A tryptophan on a β-strand stands out among the mostly aliphatic side chains at this site on a YhcH/YjgK/YiaL family protein from the Bacteroidota/Chlorobiota group.

Target sequence: MTFLGGHDLTTLEAGRHDIDGDRLYAIVADDSARDDVNPLEAHRAYIDVQLAVTGSFPVLWRPLETCTMLRADYAADSDIILYDDMPSSLILLEPGTALVLHPNDAHAPQPPDVAVRKIVFKVSVKL

Starting minibinder, 82 residues: VNSNSSISRLENGEVIIDVDELLKPERKALEKALREFDKESPGLSEEERERIKKEILREAVRAMFKVLKKAIFEAIEERKRQ

Backbone model:
Amino acid sequence: MTFLGGHDLTTLEAGRHDIDGDRLYAIVADDSARDDVNPLEAHRAYIDVQLAVTGSFPVLWRPLETCTMLRADYAADSDIILYDDMPSSLILLEPGTALVLHPNDAHAPQPPDVAVRKIVFKVSVKL
Amino acid sequence: VNSNSSISRLENGEVIIDVDELLKPERKALEKALREFDKESPGLSEEERERIKKEILREAVRAMFKVLKKAIFEAIEERKRQ
């Protein structure tokens, strides 16, 4: 049981934080309830580790090898490819939990029901 | 070789990290540092107290990121075992 419940990480400013040069950085973001539905995305250069700091948010998931409905082809400057495929499962990411998403994990974090703080760690696949 | 007890696997092979469990020691250290600072001399202005508390928090978060970094790389390796 944590006595501060993640209050320490809520003190970070939103935006990018470098942890280990280009090998590992974090994006701190505050997200709120919206009507949007995010499509599945995948990355090639980085592994995502998504952490819910406060609140919960759903992450839709599908093995990339099964994705066939290309929405936007890979753009190297953003490291993103998008798909319109239906997800095969949903993971509700609870506060204090982080989910590891490799390049072969097509995923779609969805807007939360209640405002959340999240952190996305980016880990370079090189070396 | 040894697995981190904060790292586990879901049915589809996804790997999760229990960050609250992982960071318990660092959070306890932060709580202690803040409690000890609150006992400090009353000669500090409210502005100076807040500045120092922010510095204590910044240092604690840096320590937490070091622990998180190790766990993140271990979790990535856990996924590769399958």
């Amino acid at each position: 049981m944590t006595f501060l419940g993640g209050h320490d990480l809520t003190t970070l400013e939103a935006g990018r934080h470098d942890i280990d040069g280009d090998r590992l950085y974090a994006i701190v973001a505050d997200d709120s309830a919206r009507d949007d539905v995010n499509p599945l995305e995948a990355h090639r250069a980085y592994i995502d580790v998504q952490l819910a700091v406060t609140g919960s948010f759903p992450v839709l998931w599908r093995p990339l090898e099964t994705c066939t409905m290309l929405r936007a082809d890979y753009a190297a400057d953003s490291d993103i490819i998008l798909y319109d495929d239906m997800p095969s499962s949903l993971i509700l990411l609870e506060p204090g939990t982080a989910l590891v998403l490799h390049p072969n994990d097509a995923h779609a974090p969805q807007p939360p029901d209640v405002a959340v703080r999240k952190i996305v760690f980016k880990v370079s696949v090189k070396l | 070789v040894n697995s981190n007890s904060s790292i586990s696997r879901l049915e589809n092979g996804e790997v999760i990290i229990d960050v609250d469990e992982l960071l318990k020691p660092e959070r306890k250290a932060l709580e202690k540092a803040l409690r000890e600072f609150d006992k400090e001399s009353p000669g500090l202005s409210e502005e100076e107290r807040e500045r120092i508390k922010k510095e204590i928090l910044r240092e604690a978060v840096r320590a937490m990121f070091k622990v998180l970094k190790k766990a993140i790389f271990e979790a990535i390796e856990e996924r590769k075992r399958q």

All structures and changes in binding described here are computed, and none has been checked by experiment. Mutations are always in the binder, and each design is built on and compared with the baseline, the best design so far.

What happens with Ile16 to Met in strand 2 and Arg79 to Lys in helix 2?

Prediction: The pair is neutral, and the baseline stays. Met16 keeps contact with target Leu99 while trading Thr97 for Ala98. Lys79, like arginine, rests against target His102 and forms a salt bridge with Asp105, so preserving the positive charge seems sufficient.

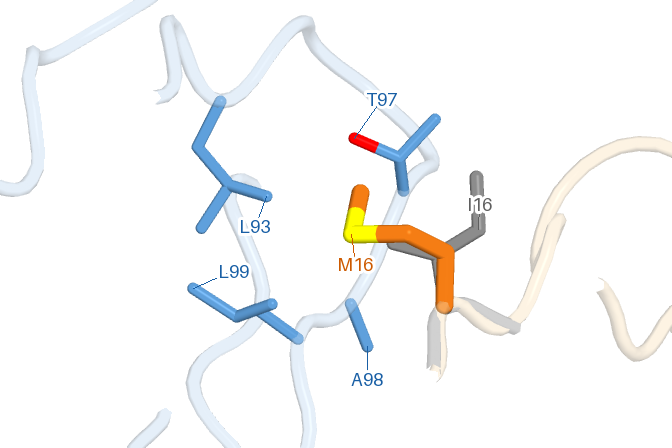
Ile16 to Met near target Thr97, Ala98 and Leu99, with the old side chain gray, the new one orange and target residues blue. Only one of the repeated predictions is pictured each time, with dashes for its possible hydrogen bonds; the discussion ignores those that don't recur across predictions.

How does Val15 to Met in strand 2 fare alongside Leu30 to Phe in helix 1?

Prediction: The design scores far below the baseline. Val15 contacts target Val100 through its side chain and a backbone hydrogen bond, while Leu30 only grazes target Asp8. No reliable complex emerges, leaving the cause unclear.

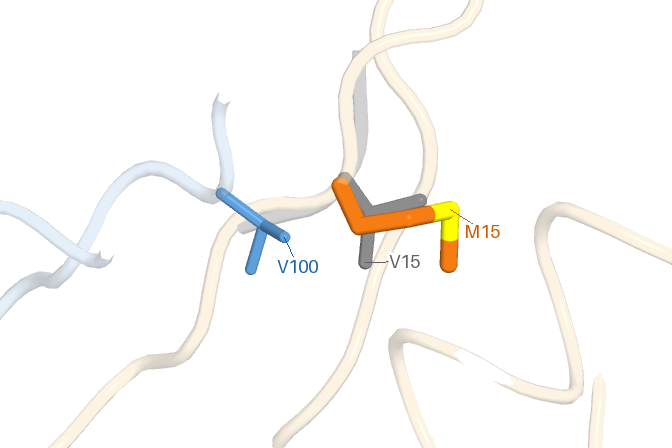
Val15 to Met beside target Val100.

What about Ile17 to Val in strand 2 with Asp20 to Asn in helix 1?

Prediction: Predicted binding is much weaker. The original residues make backbone hydrogen bonds to target Ala98 and Gly96, respectively. Both replacements could make such bonds, so these contacts do not explain why the binder's placement becomes uncertain.

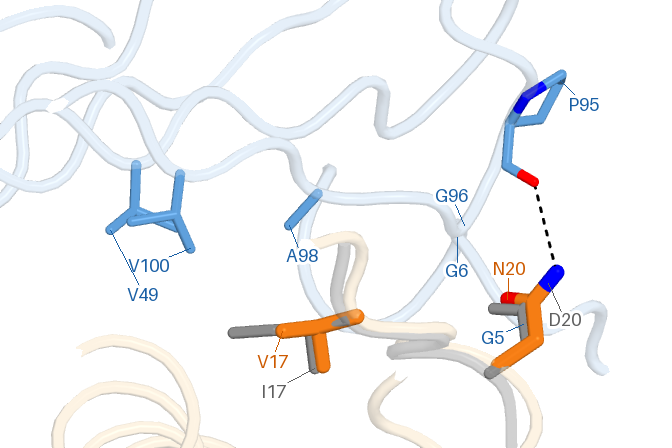
Ile17 to Val and Asp20 to Asn near target Gly96, Ala98 and Val100.

What follows from Leu10 to Tyr in strand 1 and Ile72 to Met in helix 2?

Prediction: There is a large predicted loss, with no dependable binding mode. Leu10 lies against target Ile91, and Ile72 against target Val49 and Phe121. A bulky ring or a flexible chain may fit these hydrophobic patches less well.

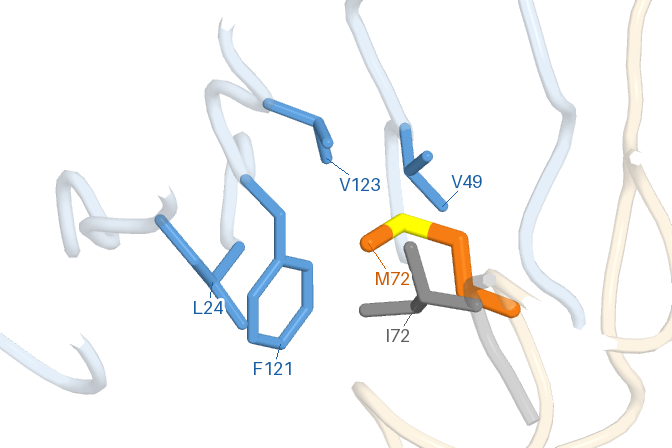
Ile72 to Met, overlaid on the earlier pose, near target Val49 and Phe121.

How does the binder respond to Ile16 to Thr in strand 2 and Met64 to Gln in helix 2?

Prediction: The pair is predicted to be beneficial and becomes the baseline. Thr16 keeps target Thr97 but lets go of Leu99. Where Met64 merely touched target Asp8, Gln64 hydrogen-bonds to it. An amide is a better partner for a carboxylate, a plausible source of the gain, though neither mutation is tested alone.

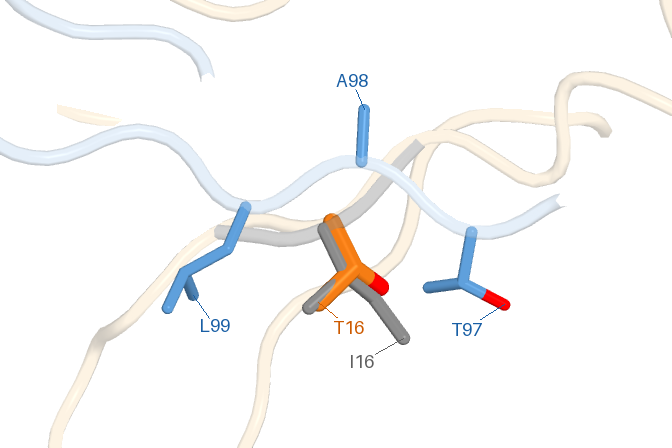
Ile16 to Thr beside target Thr97, Ala98 and Leu99.

What is the effect of Arg27 to Phe in helix 1 with Phe73 to Trp in helix 2?

Prediction: This design falls far below the baseline. Phe27 meets target Gly5 and gives up the salt bridge to Asp8. Trp73 retains target Val123 but loses Arg23, and binder Leu34 and Leu57 leave target Phe3. Removing the charge partner of Asp8 probably contributes.

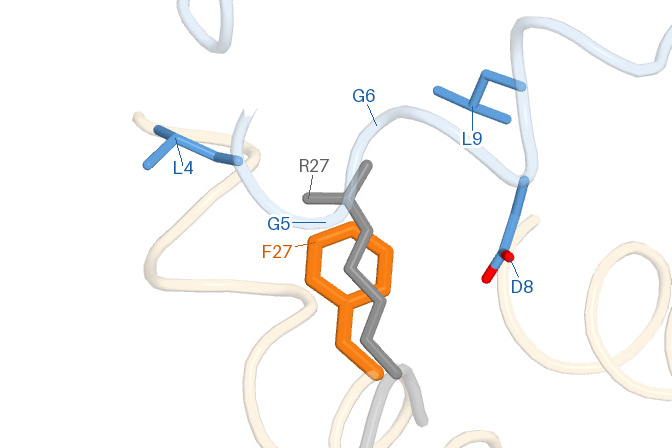
Arg27 to Phe near target Gly5 and Asp8.

Where do Ile17 to Asp in strand 2 and Leu57 to Met in helix 2 lead?

Prediction: They are predicted to be strongly deleterious, and the complex cannot be modelled with confidence. Ile17 pairs with the backbone of target Ala98, and Leu57 sits against target Phe3 and Thr11. Aspartate is a poor strand former and could disturb that pairing.

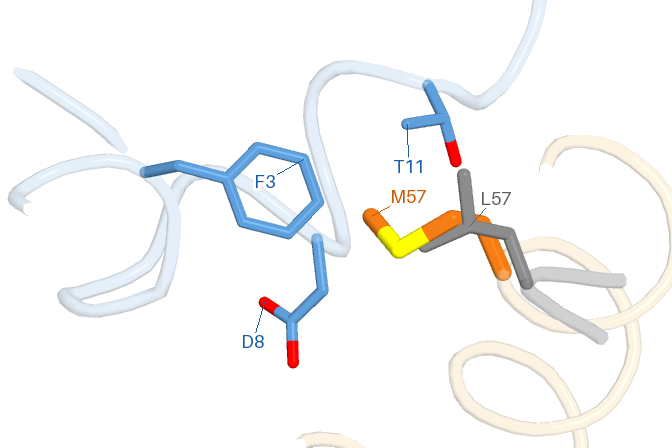
Leu57 to Met, overlaid on the earlier pose, near target Phe3, Asp8 and Thr11.

What if helix 2 takes both Lys69 to Ile and Ile72 to Phe?

Prediction: Predicted binding weakens sharply, with no trustworthy pose. Lys69 offers its charge to target Asp20 and its hydrocarbon stem to Leu24, and isoleucine cannot supply that charge. Phe72 may also crowd target Val49 and Phe121.

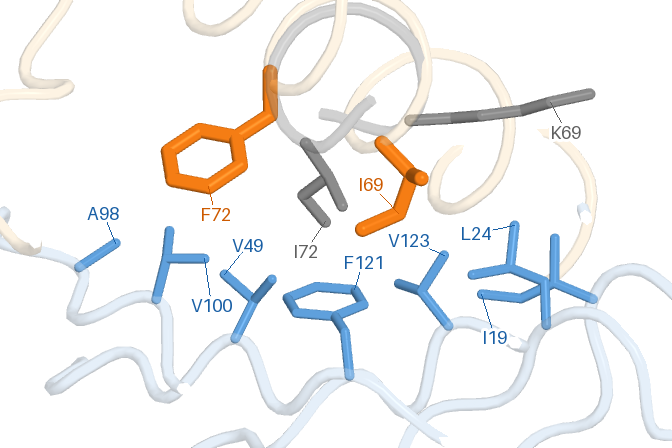
Lys69 to Ile and Ile72 to Phe near target Leu24, Val49 and Phe121.

How does Ile17 to Val in strand 2 combine with Glu31 to Lys in helix 1?

Prediction: The result is a large predicted loss and an uncertain pose. Ile17 borders target Ala98, and Glu31 touches target Leu4. Both designs containing Val17 fare badly, suggesting that isoleucine's extra carbon matters, although the charge reversal could also be responsible here.

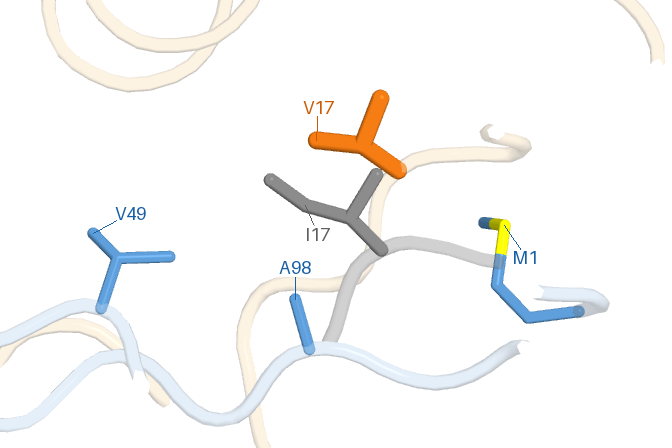
Ile17 to Val near target Met1, Val49 and Ala98.

What comes of Leu57 to His and Phe73 to Met, both in helix 2?

Prediction: The design scores below the baseline. The more polar His57 leaves target Phe3 and Thr11 and only brushes Asp8. Met73 exchanges target Arg23 and Val123 for Leu127. Binder Arg27 also loses its salt bridge, so the cost may be spread across the interface.

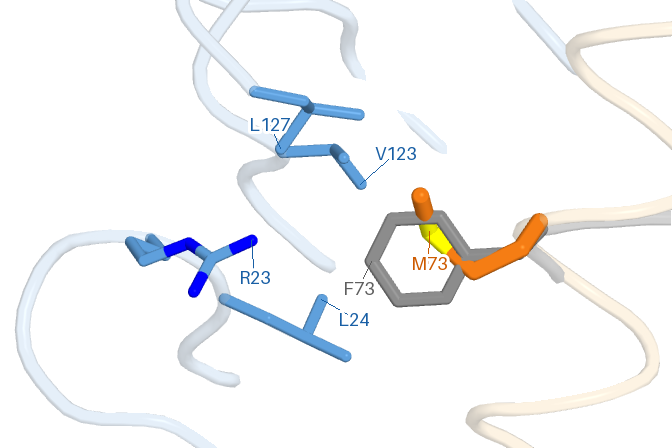
Phe73 to Met near target Arg23, Val123 and Leu127.

How do Arg27 to Met in helix 1 and Val61 to Thr in helix 2 compare with the baseline?

Prediction: They score far below it and yield no convincing complex. Methionine cannot replace the salt bridge to target Asp8, and threonine puts a hydroxyl where valine met target Leu12. Either mismatch could be costly.

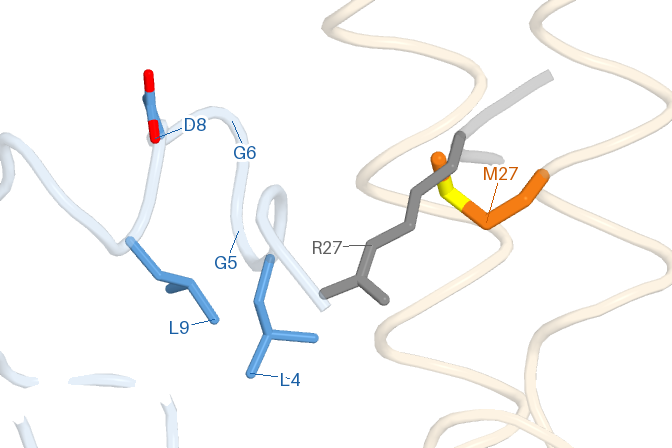
Arg27 to Met near target Gly5, Asp8 and Leu9.

What results from Val15 to Ile in strand 2 and Val61 to Ala in helix 2?

Prediction: Predicted binding is far weaker, and the pose is unresolved. Isoleucine should still allow backbone pairing with target Val100, whereas alanine has less reach toward target Leu12. Lost packing at position 61 is a reasonable suspect.

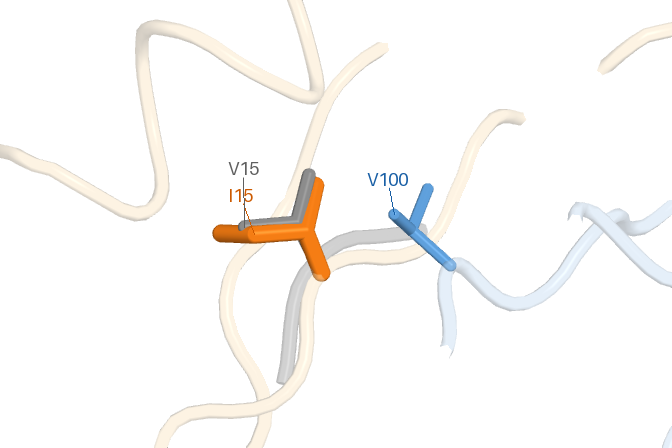
Val15 to Ile beside target Val100.

What do Val61 to Ile and Leu68 to Ile do in helix 2?

Prediction: They bring a predicted gain and are carried forward. Ile61 keeps target Leu12, now with a larger side chain, and Ile68 settles against target Phe121, which leucine scarcely reached. Binder Arg27 and Glu31 also engage target Phe3 as Leu57 leaves it. Closer hydrophobic packing may explain the gain, but the mutations cannot be credited separately.

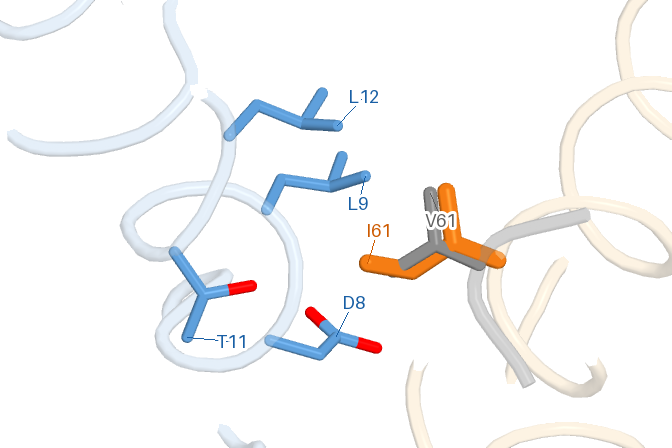
Val61 to Ile near target Leu9, Thr11 and Leu12.

What is expected of Phe65 to Thr with Ile72 to Tyr in helix 2?

Prediction: The pair is predicted to be highly deleterious, with no reliable placement. Phe65 spans target Leu12, Ile19 and Phe121, a surface threonine is probably too small to cover. Tyr72 adds bulk and a hydroxyl beside target Val49. Methionine, phenylalanine and tyrosine at 72 all accompany large losses, though always with another mutation.

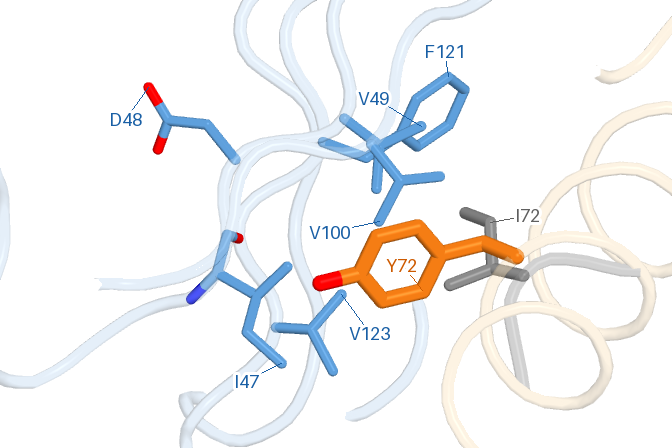
Ile72 to Tyr, overlaid on the earlier pose, near target Val49, Phe121 and Val123.

How does Asn12 to Asp, in the loop between the strands, work with Arg79 to Glu in helix 2?

Prediction: The design scores far below the baseline. Asp12 stays on target Trp61 and adds a hydrogen bond to Ser89. Glu79 hydrogen-bonds to target His102 but loses the hydrogen bond to Asn104 and the salt bridge to Asp105. Since lysine was tolerated here, charge repulsion probably outweighs the new bonds.

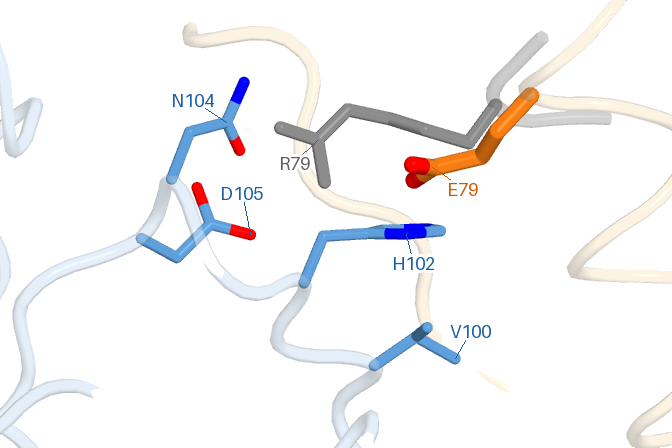
Arg79 to Glu near target His102, Asn104 and Asp105.

What happens when strand 2 receives Glu14 to Leu and Val15 to Tyr?

Prediction: Predicted binding is stronger, and both mutations are kept. Glu14 touched target Trp61 and Ile91, while Leu14 contacts Trp61, Leu99, Leu101 and Asp105. Tyr15 preserves the backbone bond to target Val100, and binder Ile17 now also rests on that valine. Leucine plausibly suits this largely hydrophobic patch better than a carboxylate, though tyrosine may contribute too.

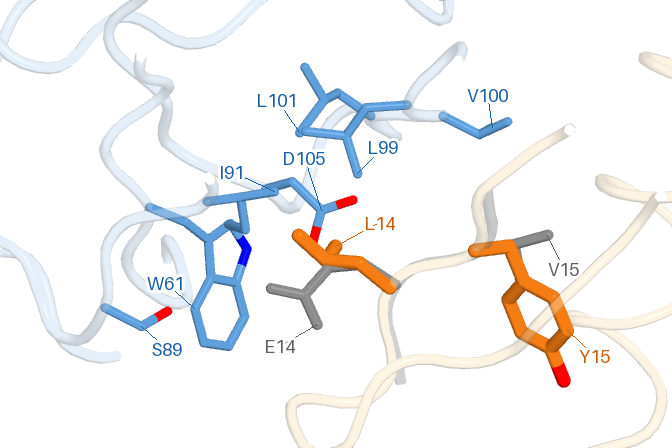
Glu14 to Leu and Val15 to Tyr near target Trp61, Leu99, Val100 and Leu101.

This design is the best overall, scoring far above the start with a confidently modelled interface. It carries Leu14, Tyr15, Thr16, Ile61, Gln64 and Ile68.

Final sequence: VNSNSSISRLENGLYTIDVDELLKPERKALEKALREFDKESPGLSEEERERIKKEILREAIRAQFKVIKKAIFEAIEERKRQ

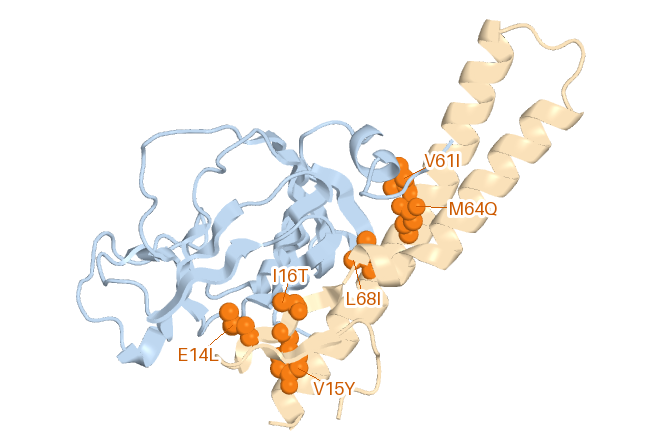
The final complex, with the target pale blue, the binder pale orange and side chains that differ from the start as orange spheres.

The predictions favor a binder whose residues 15, 17, 19 and 20 make backbone bonds along target Gly96 to Val100, with isoleucine retained at 17 and leucine at 14 beside target Trp61. Helix 2 should offer well-fitted hydrophobic side chains: Ile61 for target Leu12, Phe65 for Leu12 and Ile19, and Ile68 and Ile72 for Phe121, with Phe73 on target Val123. The target's aspartates call for complementary partners: binder Arg27 and Gln64 for Asp8, Lys69 for Asp20, and arginine or lysine at 79 for Asp105.

With the caution that every mutation is tested in a pair, the predictions argue against removing or reversing those positive charges, putting small or polar residues at binder positions 61 and 65, and replacing Ile17 or Ile72.